# Minibinder variants against a ricin B lectin domain-containing protein

One tryptophan on a strand of the target meets side chains from two strands and a helix of the starting binder. The target is a ricin B lectin domain-containing protein from Streptomycetaceae, and the binder is an 80-residue minibinder. Every structure and binding outcome here is a computed prediction, with no affinity measurement behind it.

Target sequence: MRKSVAFLSAVFLAMGFHAAMAPQASAAGPNWGELFTPVGPGTWYPGKCATPKGNSTANGTIITLWTCTGDELQKWDHDGYQIVHKASGKCLTPQGDGYNVNGAVLTLWPCDNSGTNRSQQFWSDPDWSIKTNYSDKCLTNKGGSSGNGTYLTLWTCASDYPQEQHWMMRY

Starting binder sequence: MRVAFAYLEEEEAFVFYSNEVPVAVVVPLEGKDTLDDLMDAAEAHLDEVGPDLSPEDRQAFIDYAEVFFRDYLRMQGLPQ

Folding the sequences together gives this model.
Amino acid sequence: MRKSVAFLSAVFLAMGFHAAMAPQASAAGPNWGELFTPVGPGTWYPGKCATPKGNSTANGTIITLWTCTGDELQKWDHDGYQIVHKASGKCLTPQGDGYNVNGAVLTLWPCDNSGTNRSQQFWSDPDWSIKTNYSDKCLTNKGGSSGNGTYLTLWTCASDYPQEQHWMMRY
Amino acid sequence: MRVAFAYLEEEEAFVFYSNEVPVAVVVPLEGKDTLDDLMDAAEAHLDEVGPDLSPEDRQAFIDYAEVFFRDYLRMQGLPQ
Repeated sequence: MRKSVAFLSAVFLAMGFHAAMAPQASAAGPNWGELFTPVGPGTWYPGKCATPKGNSTANGTIITLWTCTGDELQKWDHDGYQIVHKASGKCLTPQGDGYNVNGAVLTLWPCDNSGTNRSQQFWSDPDWSIKTNYSDKCLTNKGGSSGNGTYLTLWTCASDYPQEQHWMMRY
Repeated sequence: MRVAFAYLEEEEAFVFYSNEVPVAVVVPLEGKDTLDDLMDAAEAHLDEVGPDLSPEDRQAFIDYAEVFFRDYLRMQGLPQ
């Protein structure tokens, strides 16, 4: 189902920023941003960005934390439920389709637009987290670490909003 | 209604939006160091962009923004 994608597009257009009408926005890519964690209070810049390991775009490439540099390989968009990587056109996807598995490592994988794959569907909640739509899992820095090269994983969302689960879109 | 958020770098603002209504509330951070300042801005913009929202949907935006901004201020080391 694509209702959420159309809804998000309508919301941005209703706000009037970057577009007044529903133009062909794909060429202008006005909403490519960063999948971003501040890594702590007062650490807004540069922060850490979801970054394909080794700058690879191959299927199964592990996503890590890396200092945000504005690099095109660090650009994503949360297009409805899917989080799409700009440079590859692939989606953020837990390894082994493990959308409900603690410790599942996030990777690049072709976007599944059939509507049946739950592993590529996320929501950006205003509690500082990005959650799976079909389980109680949050984007989580592996081991609670924030250093460059740290793997991005799924883990049960904690109710106390721990620093390792602070993920958001920055546009 | 489920409310989402994102950060807008050029505007230096948070945006709150929903998957059920075509409304986005933008709250610029410049000059706002208190919960009252942030919530006043959120309510003002919500009144501008969502005049046709039901009272329940309007309150949902306000409730989500308030929880979010309390945590934001705490993380910035500012009083709430």

That tryptophan is target Trp128. Nearby, the binder's first strand forms backbone hydrogen bonds with target Met169 and Tyr171. All mutations are in the binder, and each trial is made from and compared with the running best, initially the starting design.

## The second helix and the loops

Trial 1 combines p.Ala24Leu and p.Phe68Pro. The loop alanine rests on target Val11, and the phenylalanine, in the second helix, lies against target Pro126 and Trp128. Predicted binding is weaker, and the variant has no reliable placement on the target. Proline probably disturbs the helix while removing an aromatic contact, although the leucine may contribute.

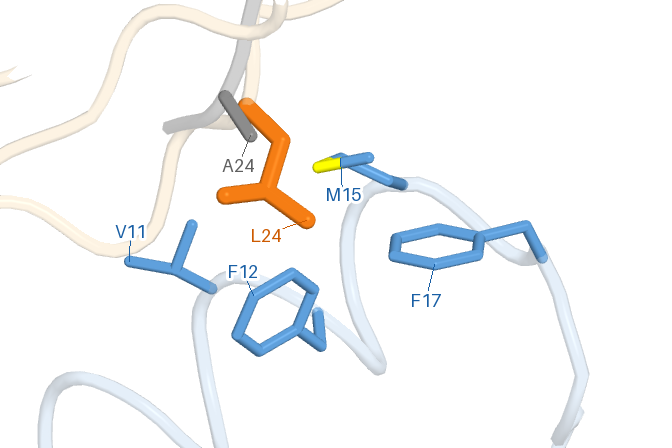
The p.Ala24Leu mutation is overlaid on the earlier pose near target Val11, Phe12, Met15 and Phe17, with the old side chain gray, the new one orange and target residues blue. Dashes in these pictures mark polar contacts in a single prediction; the text goes by what most predictions agree on, which may be fewer bonds.

In trial 2, p.Phe14Tyr changes a second-strand residue touching target Trp44 and Trp128, and p.Met75Arg changes a second-helix residue touching target Trp128 and His166. Predicted affinity decreases sharply. No dependable complex emerges, but a hydroxyl and a charge may be poorly suited to this largely aromatic surface.

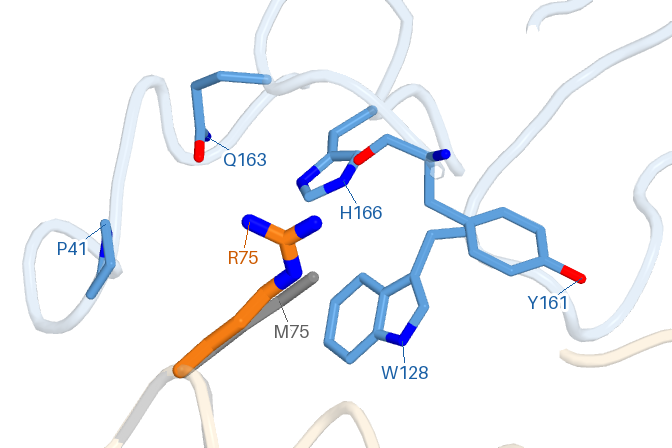
The p.Met75Arg mutation is overlaid on the earlier pose beside target Trp128, Tyr161 and His166.

Trial 3 enlarges two loop residues with p.Val3Trp and p.Ala24Met. The valine grazes target Trp123, Ser124 and Pro126, while the alanine meets target Val11. Predicted affinity is about the same. The binder shifts, bringing the methionine against target His18, and the new tryptophan stays peripheral, which may explain why its bulk adds little.

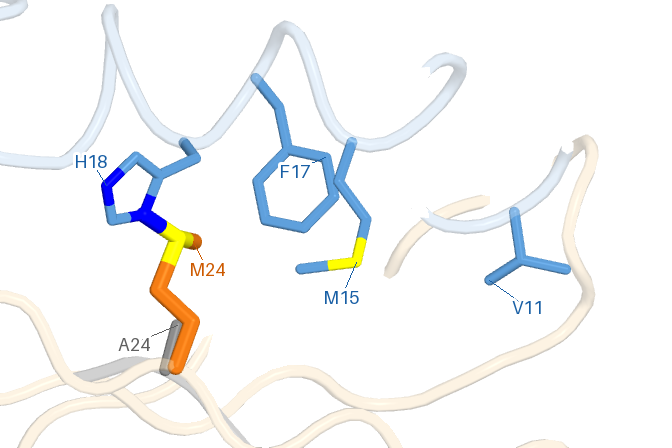
The p.Ala24Met mutation appears with target Val11, Met15, Phe17 and His18.

Trial 4 replaces the same valine through p.Val3Ser and adds p.Glu20Gln at a loop position that brushes target Phe7. The variant is predicted to bind more weakly. Its placement is uncertain, and the faint original contacts do not explain the loss.

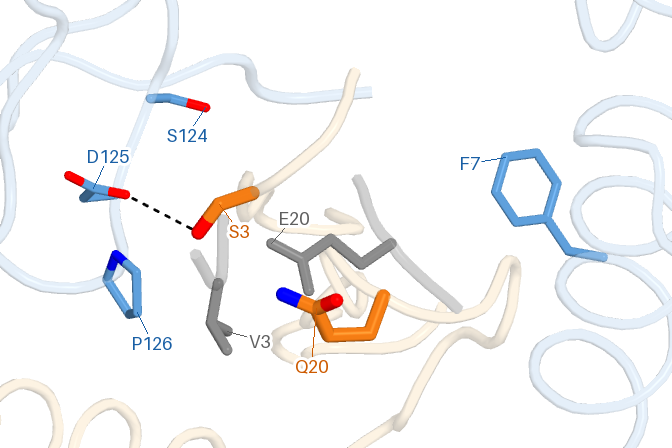
Target Phe7, Ser124, Asp125 and Pro126 are drawn with p.Val3Ser and p.Glu20Gln.

## The strands and the helix face

Trial 5 pairs p.Leu8Ala with p.Tyr17Gln. The first-strand leucine only skims target Tyr171, and the second-strand tyrosine has no persistent target contact. Predicted binding is much weaker, with no well-defined bound arrangement. Lost target contacts hardly account for this, so these large side chains may instead support the binder's own fold.

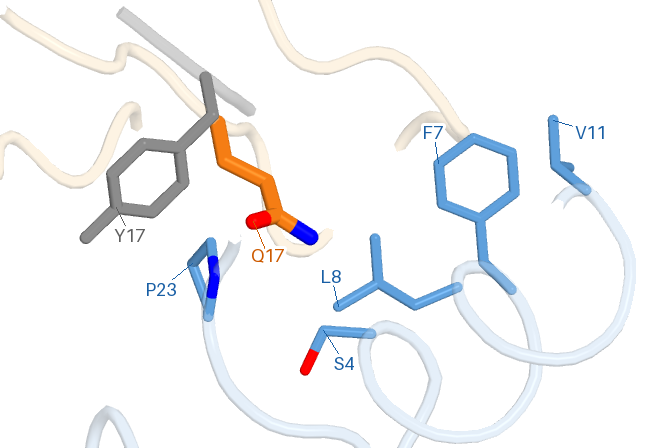
The p.Tyr17Gln mutation is shown with target Phe7, Leu8 and Val11.

Trial 6 introduces p.Ala24Gly at the contact with target Val11 and p.Phe68Arg at the contact with target Pro126 and Trp128. Predicted affinity is far lower, and the binder cannot be placed with confidence. Arginine plausibly fits poorly against those rings, while glycine may loosen the loop.

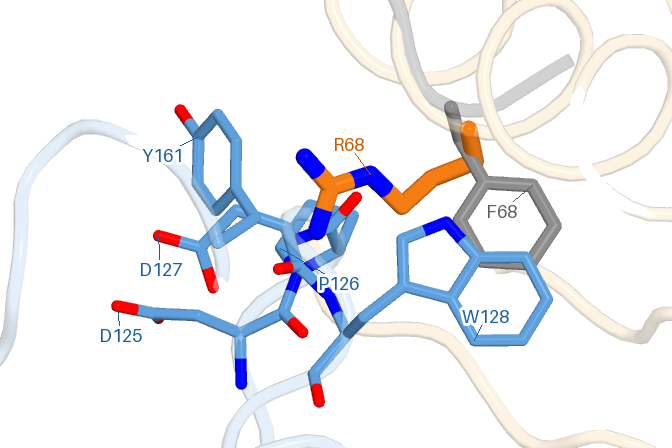
The p.Phe68Arg mutation is superimposed on the earlier pose near target Pro126, Asp127 and Trp128.

In trial 7, p.Val26Trp alters a third-strand residue in light contact with target Met15, and p.Phe68Ile replaces the ring facing target Pro126 and Trp128. This variant is predicted to bind far more weakly and has no trustworthy pose. Hydrophobicity alone may not substitute for the flat ring of binder Phe68, though the bulky tryptophan could also be responsible.

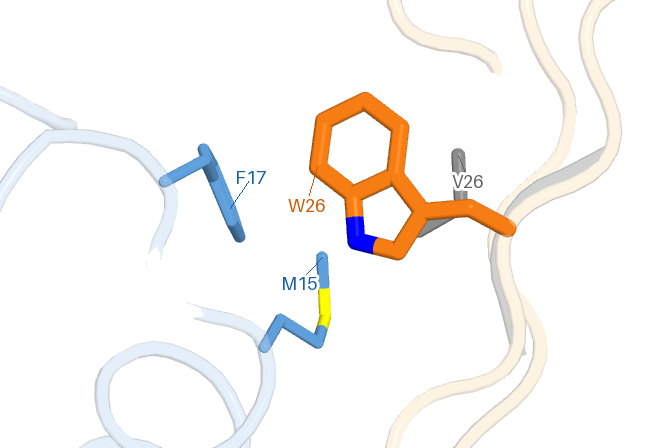
The p.Val26Trp mutation is overlaid on the earlier pose beside target Met15 and Phe17.

Trial 8 combines p.Leu8Ala and p.Glu20Val, at residues that graze target Tyr171 and Phe7, respectively. Predicted affinity decreases, and the bound geometry is unresolved. Both variants lacking binder Leu8 fare poorly, which suggests a structural role without isolating it.

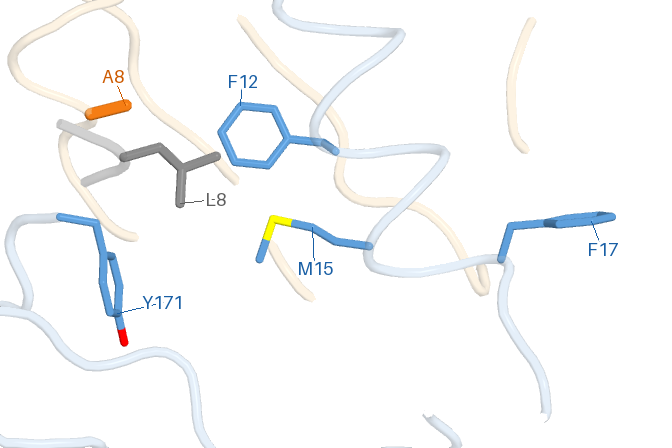
Target Phe12, Met15, Phe17 and Tyr171 accompany p.Leu8Ala.

## The first strand and its surroundings

Trial 9 changes charges at both ends of the first strand with p.Arg2Gly and p.Glu9Lys. The arginine lies on target Trp123 and forms a salt bridge with target Asp125. The glutamate sits near the like charge of target Glu34 and shares a backbone hydrogen bond with target Tyr171. Predicted binding is essentially unchanged.

In a shifted pose, binder Lys9 keeps the backbone bond and pairs with target Glu34, but also approaches the positive target residues Lys75 and Arg170. That repulsion and the loss of the arginine's salt bridge may offset the new pairing.

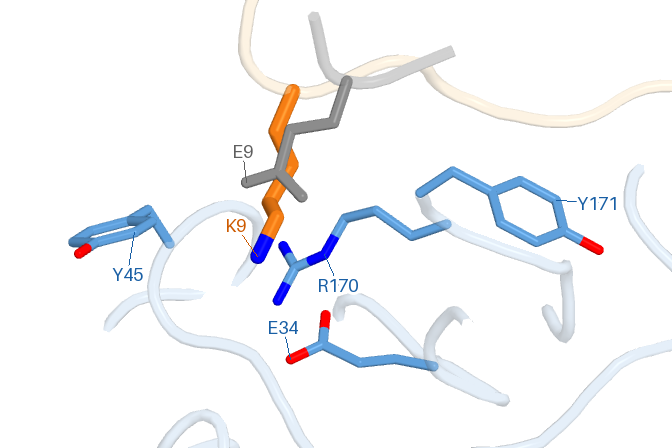
The p.Glu9Lys mutation appears with target Glu34, Tyr45, Arg170 and Tyr171.

Trial 10 makes p.Tyr7Thr and p.Ala24Val. The first-strand tyrosine contacts target Trp44 and Arg170 while its backbone pairs with target Met169 and Tyr171; the alanine touches target Val11. Predicted affinity is lower, and no reliable pose results. Either lost aromatic packing or a branched residue in the loop could be the cause.

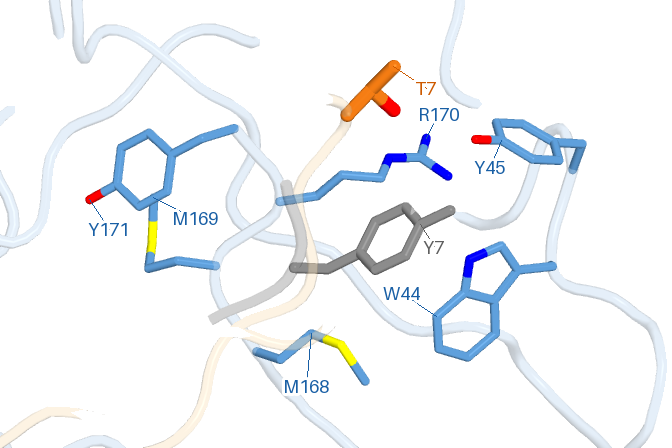
The p.Tyr7Thr mutation is superimposed on the earlier pose near target Trp44, Tyr45 and Arg170.

In trial 11, p.Pro22Trp changes a loop residue without a consistent target partner, and p.Tyr72Glu changes a second-helix residue lying against target Trp128. The design is predicted to bind more weakly, with its position left uncertain. A carboxylate is probably a poor replacement for a ring beside tryptophan, and removing proline may also relax the loop.

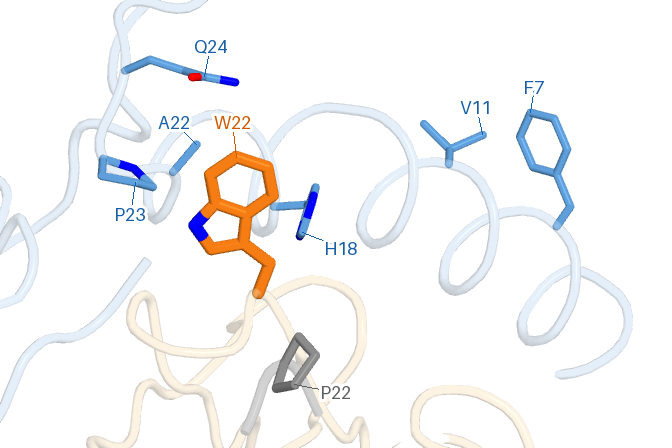
The p.Pro22Trp mutation is shown with target Phe7, Val11, His18 and Pro23.

Trial 12 adds two rings through p.Ala4Phe and p.Glu20Tyr. The first-strand alanine rests on target Trp123, and the glutamate brushes target Phe7. Predicted affinity changes little. After a shift, the phenylalanine reaches target His78 and Gly80 as well as Trp123, while the tyrosine skims target Tyr81. Binder Asn19 loses its contact with target Trp123, so gains and losses may balance.

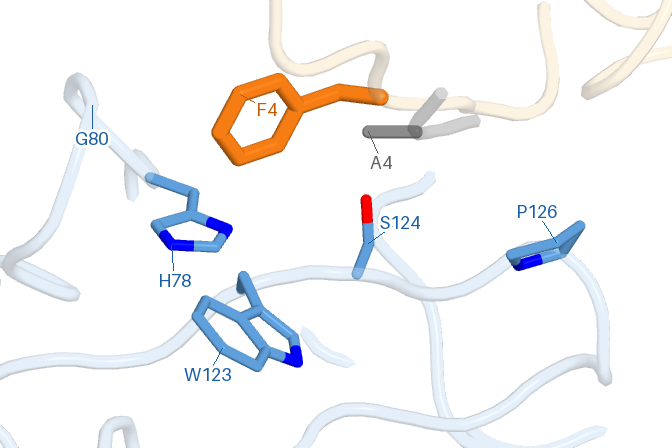
Target His78, Gly80 and Trp123 are drawn with p.Ala4Phe.

Trial 13 combines p.Arg2His, at the contact with target Trp123 and Asp125, and p.Tyr7Thr, at the contact with target Trp44 and Arg170. The variant is predicted to bind about as tightly as the running best. Histidine stays on target Trp123 without the salt bridge, and threonine hydrogen-bonds to target Tyr45. The binder moves so that its Phe5 backbone pairs with target Met169, a rearrangement that may compensate for the missing tyrosine.

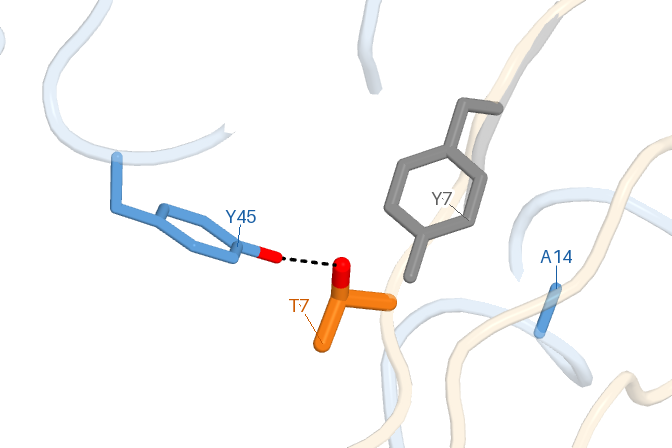
The p.Tyr7Thr mutation appears near target Ala14 and Tyr45, with the old binder overlaid on the new pose.

## The target segment from Ser124 to Trp128

Trial 14 introduces p.Phe5Ala and p.Glu12Asp. The first-strand phenylalanine contacts target Ser124, Asp125, Pro126, Trp128 and Met168, whereas the second-strand glutamate has no lasting target contact. Predicted binding is much stronger, and both mutations enter the running best.

The alanine only grazes target Ser124 and Met168, and the aspartate still lacks a partner. However, the binder resettles: its Tyr64 hydrogen-bonds to target Ser124 and the backbone of target Asp125, and its Asn19 leaves target Trp123 to bond with the backbone of target Asp79. Despite its many contacts, the phenylalanine may hold the binder away from a better fit, although the two mutations are not tested separately.

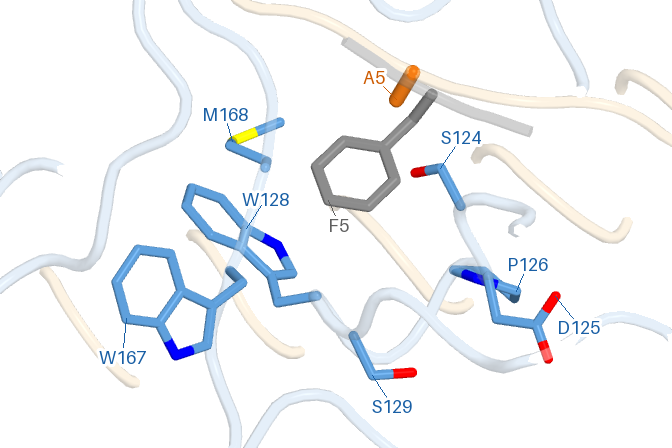
The p.Phe5Ala mutation is shown with target Ser124, Pro126, Trp128 and Met168.

In trial 15, p.Ala5Ser changes that alanine beside target Ser124 and Met168, and p.Asp71Val changes a second-helix aspartate lying against target Trp128. Predicted affinity increases, and both mutations are carried forward. The serine hydrogen-bonds to target Ser124 through both backbone and side chain, while the valine touches target Trp128 and Tyr161. A small hydroxyl plausibly suits the polar site and a nonpolar side chain the aromatic one, so either or both may contribute.

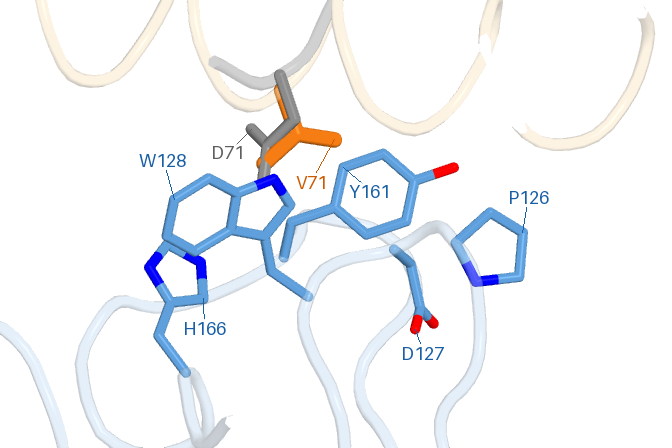
Target Pro126, Trp128, Tyr161 and His166 accompany p.Asp71Val.

## The interface rim and the paired strand

Trial 16 pairs p.Asn19Glu with p.His45Arg. In the running best, the loop asparagine lightly touches target Gly80, and the first-helix histidine rests on target Val5. Predicted affinity stays roughly level. The glutamate keeps the faint contact, the arginine finds no regular partner, and a shift takes binder Val15 and Tyr17 off target Phe17. These contacts therefore seem to matter little or to be replaceable.

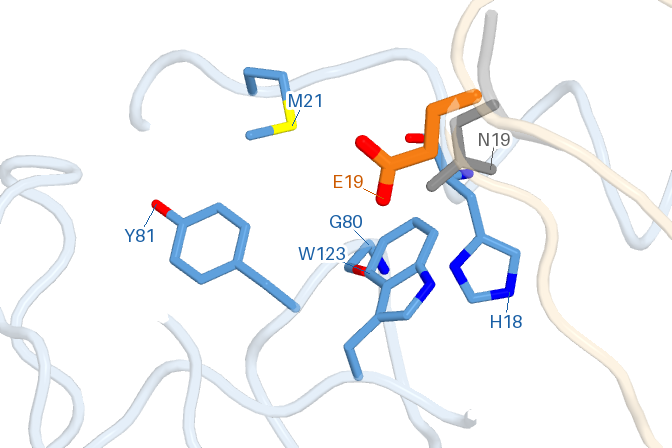
The p.Asn19Glu mutation appears with target Gly80, Tyr81 and Trp123.

Trial 17 makes p.Tyr7His and p.Glu9Lys. The tyrosine lies against target Trp44, Tyr45 and Arg170, hydrogen-bonds to target Tyr45, and pairs its backbone with target Met169 and Tyr171. The glutamate sits near target Glu34, touches target Arg170 and shares a backbone bond with target Tyr171. Predicted binding is far weaker.

The histidine now rests on target Met169 and Tyr171, and the lysine scarcely reaches the latter. Binder Leu8 takes over the backbone bond to target Met169, while binder Arg2 and Val3 lose their hold around target Trp123. The strand appears to slip out of register. Because p.Glu9Lys is tolerated in trial 9, the histidine is the likelier cause, though the backgrounds differ.

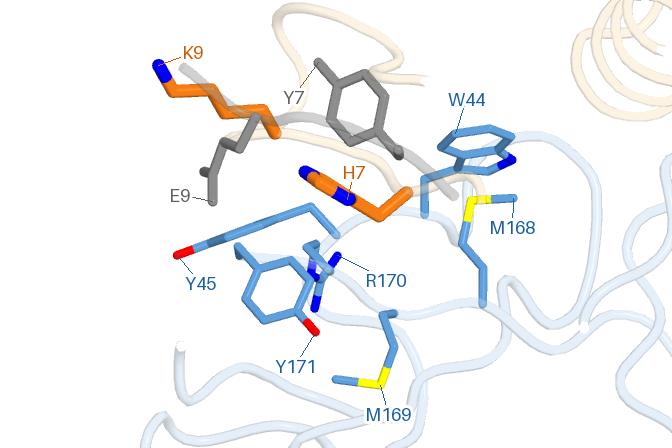
Target Trp44, Tyr45, Met169, Arg170 and Tyr171 are drawn with p.Tyr7His and p.Glu9Lys.

## The whole interface

The overall best is the trial 15 design, which differs from the start by p.Phe5Ser, p.Glu12Asp and p.Asp71Val. It is predicted to bind far more tightly than the start, and its interface is modelled with confidence.

Final binder sequence: MRVASAYLEEEDAFVFYSNEVPVAVVVPLEGKDTLDDLMDAAEAHLDEVGPDLSPEDRQAFIDYAEVFFRVYLRMQGLPQ

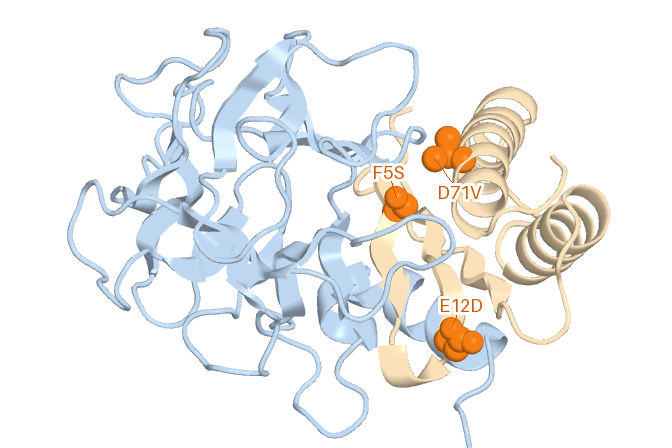
The whole final complex shows the target in pale blue and the binder in pale orange, with side chains that differ from the start as orange spheres.

The predictions favor a binder whose first strand pairs with the backbone of target Met169 and Tyr171, with binder Tyr7 against target Trp44, Tyr45 and Arg170. At binder position 5 they favor a small residue, with serine in the best design joining binder Tyr64 in hydrogen bonds to target Ser124. Around target Trp128 they favor aromatic and nonpolar side chains, supplied by binder Phe14, Phe68, Val71, Tyr72 and Met75.

Because every trial changes two residues, preferences at single positions remain inferences. Within that limit, the predictions argue against a bulky ring at binder position 5, charges facing target Trp128, replacing binder Phe68, shortening binder Leu8 and combining histidine at position 7 with lysine at position 9. Larger rings at binder positions 3, 4 and 20 bring no predicted gain in the combinations tried.